# Minibinder edits against a Sulfurospirillum cofactor biosynthesis domain protein

The target was a Sulfurospirillum protein containing a dinitrogenase iron-molybdenum cofactor biosynthesis domain.

Target sequence: MIAVPVKTEKGDVIAPLFGKANYFSLIDAQGHIATRECSVQGGMNVVPWLQNLGVKTVLLNHVGEKPFHALLGAGIDIYYVGKERIMLKEALDQLHKGTLEKVTVMNYMKLLGDDGDHHDSGGCGCGH

Starting binder, 87 residues: SEKRRRKLIRMVLISVYYAMLNRGLSDEAIMAFLGFIKPYLEGETDLEELKERLKKSGKSNVSDEDIDKIVDYADRLAKEMREELNQ

Here is the predicted structure of the unmutated complex.
Amino acid sequence: MIAVPVKTEKGDVIAPLFGKANYFSLIDAQGHIATRECSVQGGMNVVPWLQNLGVKTVLLNHVGEKPFHALLGAGIDIYYVGKERIMLKEALDQLHKGTLEKVTVMNYMKLLGDDGDHHDSGGCGCGH
Amino acid sequence: SEKRRRKLIRMVLISVYYAMLNRGLSDEAIMAFLGFIKPYLEGETDLEELKERLKKSGKSNVSDEDIDKIVDYADRLAKEMREELNQ
Repeated sequence: MIAVPVKTEKGDVIAPLFGKANYFSLIDAQGHIATRECSVQGGMNVVPWLQNLGVKTVLLNHVGEKPFHALLGAGIDIYYVGKERIMLKEALDQLHKGTLEKVTVMNYMKLLGDDGDHHDSGGCGCGH
Repeated sequence: SEKRRRKLIRMVLISVYYAMLNRGLSDEAIMAFLGFIKPYLEGETDLEELKERLKKSGKSNVSDEDIDKIVDYADRLAKEMREELNQ
């Protein structure tokens, strides 16, 4: 089962933040799509909610580091849909064509993390 | 670089931590298992030695099935990490 955070109950536009999405579109093995309201808030709470639904794959725009690790730890694969606004059906088409990039422990920082233009506040802990 | 290698090892350890948490392992079991997984990721032990140490650790309520799945996940990430560092 594939889950995709979406902005509305219509399941048309992918929500930009995984942990803030009010709705998820669920796609079964036959390609049937059902959009469900997410009753939990915060990425760390969303992961077990998706896991209980039998989700094995998530398509997303962005996810925080802790929920990212929780998704992978739950055996849920993650595909990156890009920075731009995208419709659910377009993202599913790109997944089918194999053009989405899979997010792994190895590329998470490159795709979704800070790329080094973060402010230098002296709190990074690199000095020790 | 060594800094990049240490960063990837840290990311892998965090990922394995969450995998164990998701399987319902206690904090005590998780911390003990990470103590065996870290040397494996650093290349100090091999996969068979990791399996042996985890199964012999005597941590209660952790099944051999859960240990095998944790080891398989750590092995997959270790292989991915080595591939990434071979640039």

The site was mostly helical. It comprised the target's Glu65 to Ala74 stretch, Met44 and Gln51, and a nonpolar patch where loop residues Val105 and Met106 adjoined Tyr108 and Met109. The starting binder met it with helices 1 and 4. All structures and binding outcomes here were computed, not measured. Each mutant was made from the working design, the best one up to that point.

## 1. M11R, Y73L

For the M11R, Y73L mutant, the predicted verdict was a severely impaired binder. Binder Met11 had rested against target His69, Tyr108 and Met109, while binder Tyr73 had grazed target Leu72. No reliable pose emerged. A charge may have suited the methionine's largely nonpolar surroundings poorly, but neither edit was tested alone.

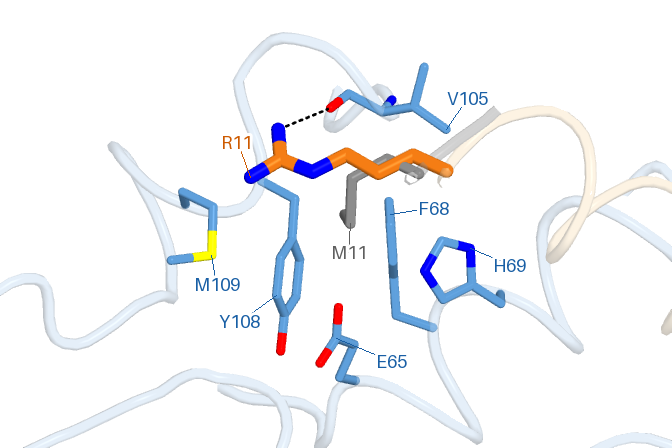
M11R near target His69, Tyr108 and Met109, with the old side chain gray, the new one orange and target residues blue. In every panel, a dashed line is a polar contact in that particular model; the text follows the consensus of the predictions, so the two can differ.

## 2. L8V, E80I

Carrying L8V and E80I, the binder formed a far weaker predicted interaction than the working design. Binder Leu8 (helix 1) and Glu80 (helix 4) had both leaned on target Met106. The mutant could not be placed confidently; its shorter, β-branched side chains may have fitted that methionine less well.

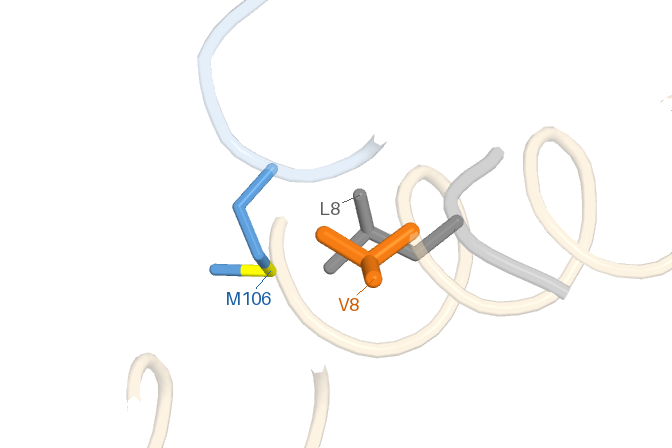
L8V beside target Met106.

## 3. M11R, V12T, E80D

In silico, M11R, V12T and E80D lowered affinity. The pose was uncertain. Besides putting a charge at binder position 11, the edits made position 12 polar beside target Val105 and Met106 and shortened position 80, another Met106 contact. Any of these could have contributed.

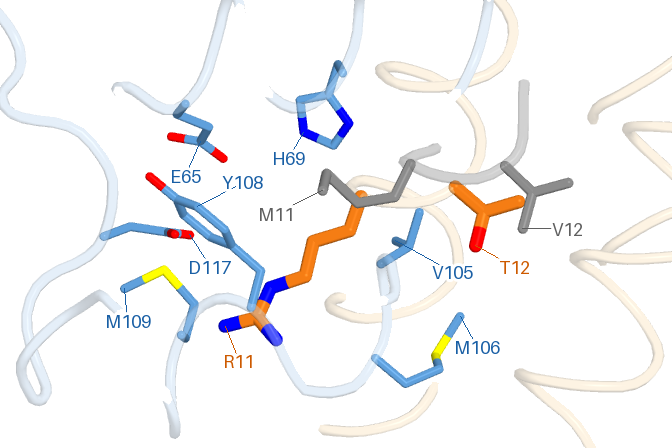
M11R and V12T near target His69, Val105, Met106 and Met109.

## 4. M11T, A19E

The M11T, A19E mutant's predicted affinity appeared far lower than the working design's. No dependable pose was found. Threonine probably lacked the reach of binder Met11, and glutamate brought a charge where binder Ala19 had skimmed target Gly73.

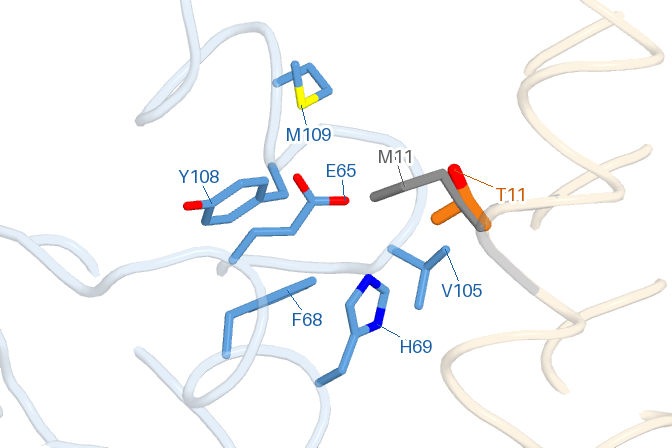
M11T, overlaid on the earlier design's pose, near target His69, Tyr108 and Met109.

## 5. K7E, Y18F

For K7E with Y18F, the computed verdict was an improved binder. Binder Phe18 kept the tyrosine's contacts with target Met44, His69 and Ala70, suggesting that the ring sufficed for packing. Binder Glu7 brushed target Met109, whereas Lys7 had made no lasting contact. These small differences did not clearly explain the gain. Both edits entered the working design.

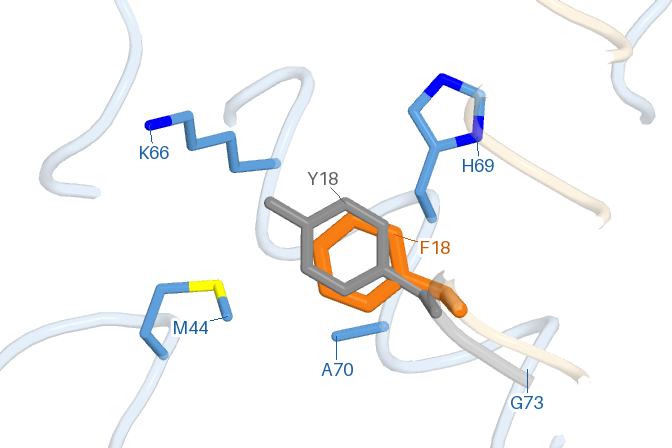
Y18F among target Met44, His69 and Ala70.

## 6. E7R, R10Y, N22Y

With E7R, R10Y and N22Y, the modelled interaction was weaker than the working design's. Binder Arg10 had formed a salt bridge with target Glu65; neither Tyr10 nor Arg7 engaged the target steadily. Binder Tyr22 lay against target Ala70 and Ala74 but lacked the asparagine's hydrogen bond to target Gln51. Losing these polar links plausibly outweighed a new hydrogen bond from binder Ser15 to target His69.

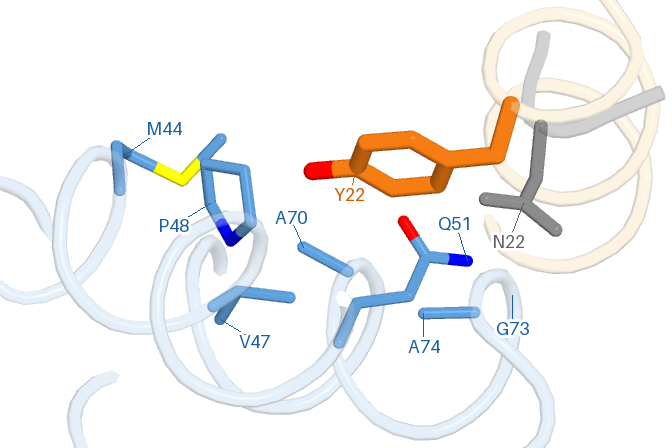
N22Y near target Gln51, Ala70, Gly73 and Ala74.

## 7. I14L, A19M, E80M

In silico, I14L, A19M and E80M left affinity about unchanged. Binder Leu14 covered target His69 as isoleucine had, and binder Met19 still only grazed target Gly73. Binder Met80 kept target Met106 and added Thr104, while binder Leu77 left target Val105. The edits were not kept.

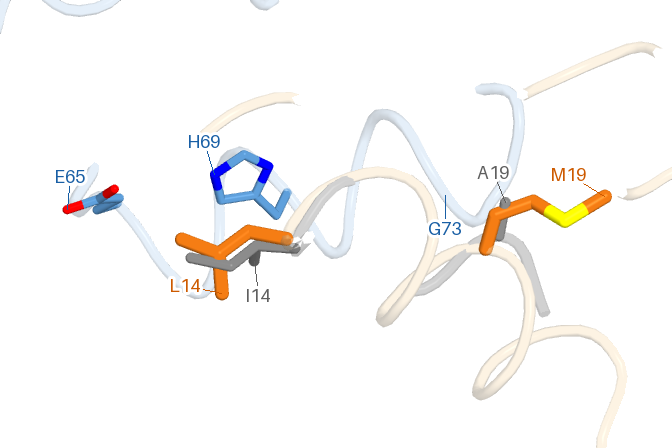
I14L and A19M near target Glu65, His69 and Gly73.

## 8. L8I, R10I

The L8I, R10I mutant's computed affinity seemed far below the working design's. Binder Ile8 still met target Met106, but binder Ile10 could not replace the salt bridge to target Glu65. As in mutant 6, that loss was a likely cause, although both mutants also lost binder Leu77's contact with target Val105.

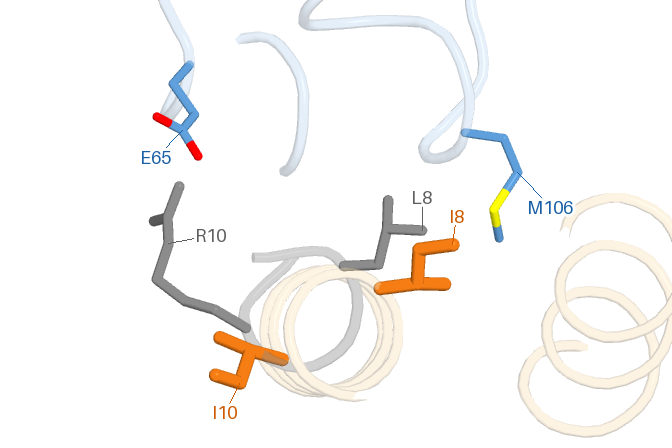
L8I and R10I with target Glu65 and Met106.

## 9. S15T, F18Y, S57A

For S15T, F18Y and S57A, the predicted verdict was a greatly improved binder. Binder Ser15 had only brushed target His69 and Val105. Threonine there hydrogen-bonded to His69 and nestled against target Leu72 and Val105, presumably helped by its extra methyl group. Binder Ala19 settled onto target Gly73, while binder Leu77 left Val105.

The binder's restored Tyr18 had the same partners as phenylalanine, and position 57 in helix 3 made no steady contact. S15T was thus the likeliest contributor, though never isolated. This mutant became the working design.

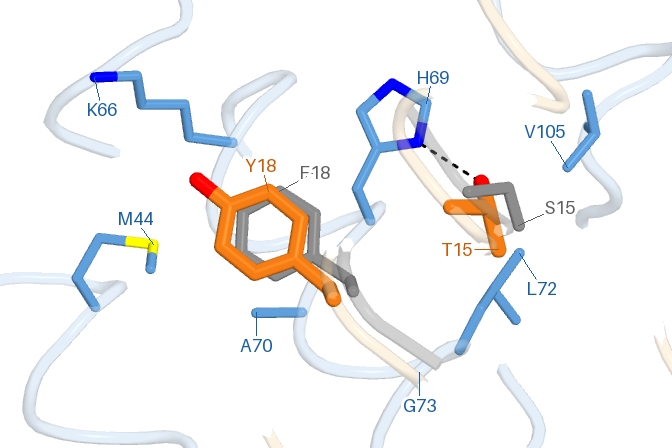
F18Y and S15T near target Met44, His69, Leu72 and Val105.

## 10. M11Q, D72E, Y73L

Carrying M11Q, D72E and Y73L, the binder was predicted to bind far more weakly than the new working design. Binder Gln11 hydrogen-bonded to target His69 and met Val105, but gave up the methionine's contacts with target Tyr108 and Met109. Binder Arg10 also lost its salt bridge. In helix 4, Leu73 dropped the tyrosine's light contacts, and position 72 remained unengaged.

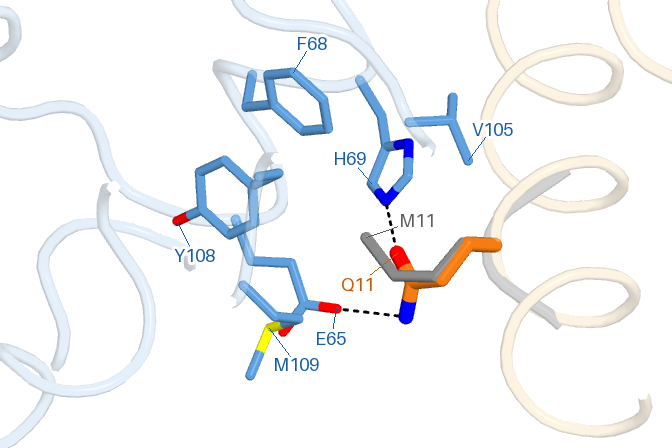
M11Q near target His69, Val105, Tyr108 and Met109.

## 11. L8F, M11Q, F36A

In silico, L8F, M11Q and F36A sharply lowered affinity. Binder Phe8 stayed on target Met106, but binder Arg4 lost its hydrogen bond to that residue's backbone and binder Glu80 lost its packing there. The binder's Gln11 again missed target Tyr108 and Met109, and its Arg10 salt bridge disappeared. F36A, in helix 2 and without steady target contact, may have loosened the binder's fold.

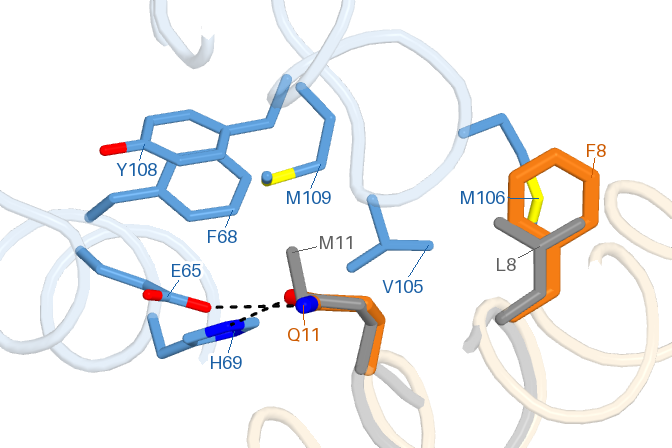
M11Q and L8F near target His69, Met106, Tyr108 and Met109.

## 12. M11Q, V12I

The M11Q, V12I mutant's modelled affinity appeared lower than the working design's. Binder Gln11 hydrogen-bonded to target Glu65 and His69, and binder Ile12 pressed on target Met106, which valine had only skimmed. These gains apparently did not repay the lost packing against target Tyr108 and Met109.

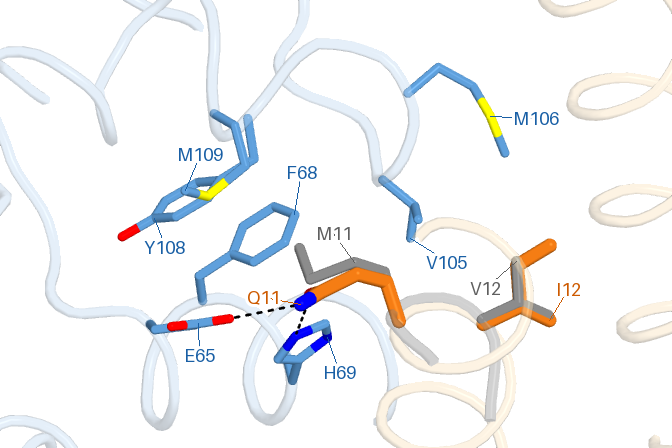
M11Q and V12I near target Glu65, His69 and Met106.

## 13. Y18N, A19V, E80K

For Y18N, A19V and E80K, the computed verdict was an impaired binder. Binder Asn18 kept target His69 and Ala70 but fell short of Met44. Binder Val19 remained on target Gly73, while binder Lys80 scarcely reached target Met106. Reduced packing on these methionines probably mattered more than a new contact between binder Met11 and target Phe68.

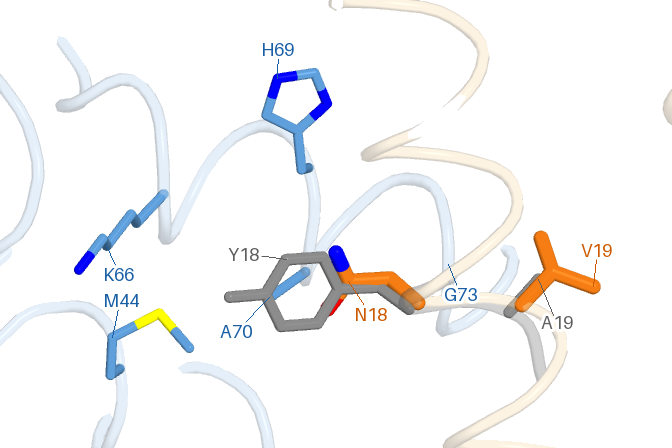
Y18N and A19V near target Met44, His69, Ala70 and Gly73.

## 14. Y18F, R82Y

With Y18F and R82Y, the predicted interaction was far weaker than the working design's. No reliable pose emerged, so contacts could not explain the drop. Phenylalanine at binder position 18 had been tolerated in mutant 5, which cast suspicion on R82Y in helix 4. However, binder Arg82 had made no steady target contact, and the working design had changed since then.

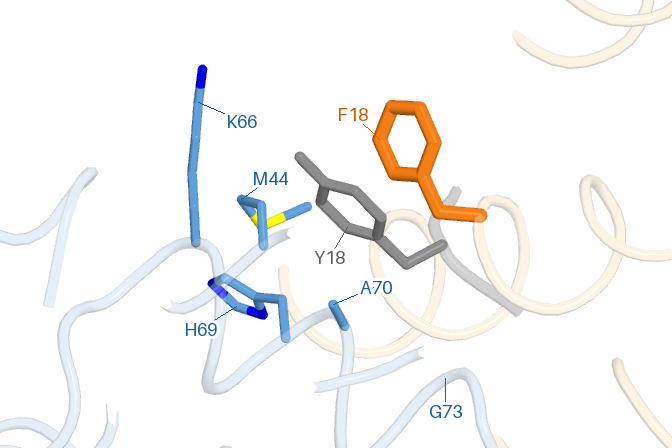
Y18F, overlaid on the earlier design's pose, near target Met44, His69 and Ala70.

## 15. M11Q, A19G

In silico, M11Q and A19G greatly reduced affinity. Binder Gln11 again traded packing on target Tyr108 and Met109 for hydrogen bonds to Glu65 and His69. Binder Gly19 hardly reached target Gly73, which alanine had covered. Glycine's flexibility may also have destabilized helix 1.

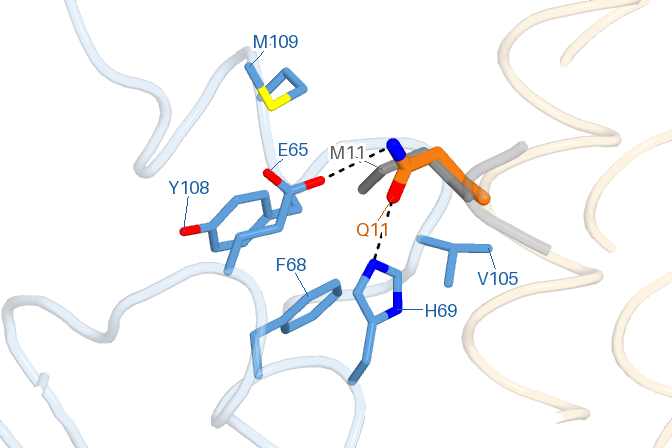
M11Q near target Glu65, His69, Tyr108 and Met109.

## 16. L8F, Y73L

The L8F, Y73L mutant's predicted affinity seemed lower than the working design's. Binder Phe8 retained target Met106, but binder Arg4 and Glu80 lost their contacts with it, as in mutant 11. The repetition suggested that the ring crowded its neighbours. Binder Thr15 also left target Val105, and binder Leu73 grazed only target Leu72.

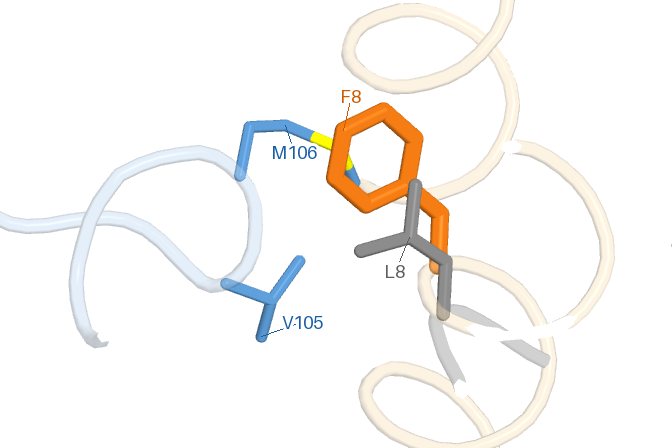
L8F beside target Val105 and Met106.

## 17. L8Y, Y18W, E80I

For L8Y, Y18W and E80I, the predicted verdict was a severely impaired binder. It could not be placed with confidence. Larger rings may have overfilled the spaces beside target Met106 and His69, while E80I disturbed another Met106 contact.

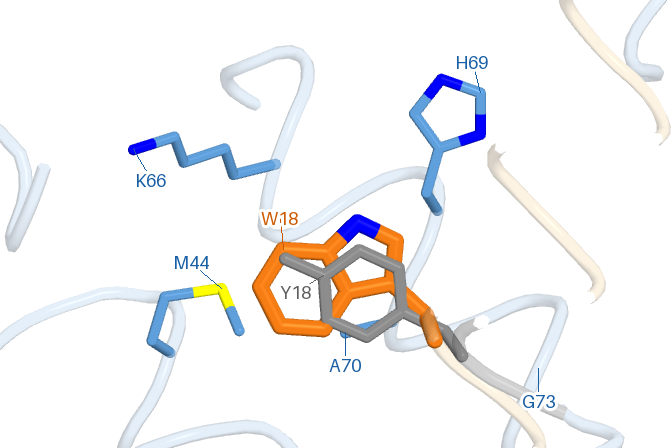
Y18W near target Met44, His69 and Ala70.

## Final design

Mutant 9 was the best overall, with far stronger predicted binding than the start. It carried K7E, S15T and S57A, position 18 having returned to tyrosine.

Final sequence: SEKRRRELIRMVLITVYYAMLNRGLSDEAIMAFLGFIKPYLEGETDLEELKERLKKAGKSNVSDEDIDKIVDYADRLAKEMREELNQ

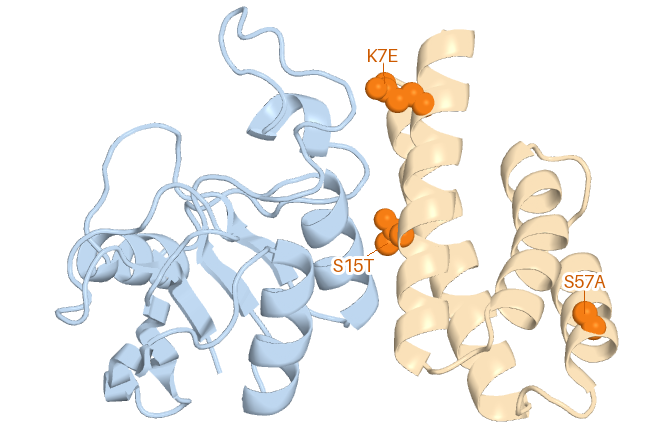
The final complex, with the target pale blue, the binder pale orange and side chains that differ from the start as orange spheres.

## What this target wanted

The predictions favored a largely nonpolar helix 1 face around target His69: a long, flexible Met11 reaching target Tyr108 and Met109, an aliphatic residue at 14, and a ring at 18 reaching target Met44, with tyrosine the safer choice. Binder Thr15 offered both hydrogen bonding and packing, and binder Ala19 covered target Gly73. Binder Leu8, Glu80, Met81 and Glu84 surrounded target Met106. The favored polar links ran from binder Arg10 to target Glu65, binder Asn22 to target Gln51, and binder Arg4 to the backbone of target Met106.

Because every mutant combined edits, the cautions remained inferences. The predictions favored binders that avoided polar or charged residues at 11, loss of Arg10, aromatic or β-branched residues at 8, asparagine or tryptophan at 18, and glycine or glutamate at 19.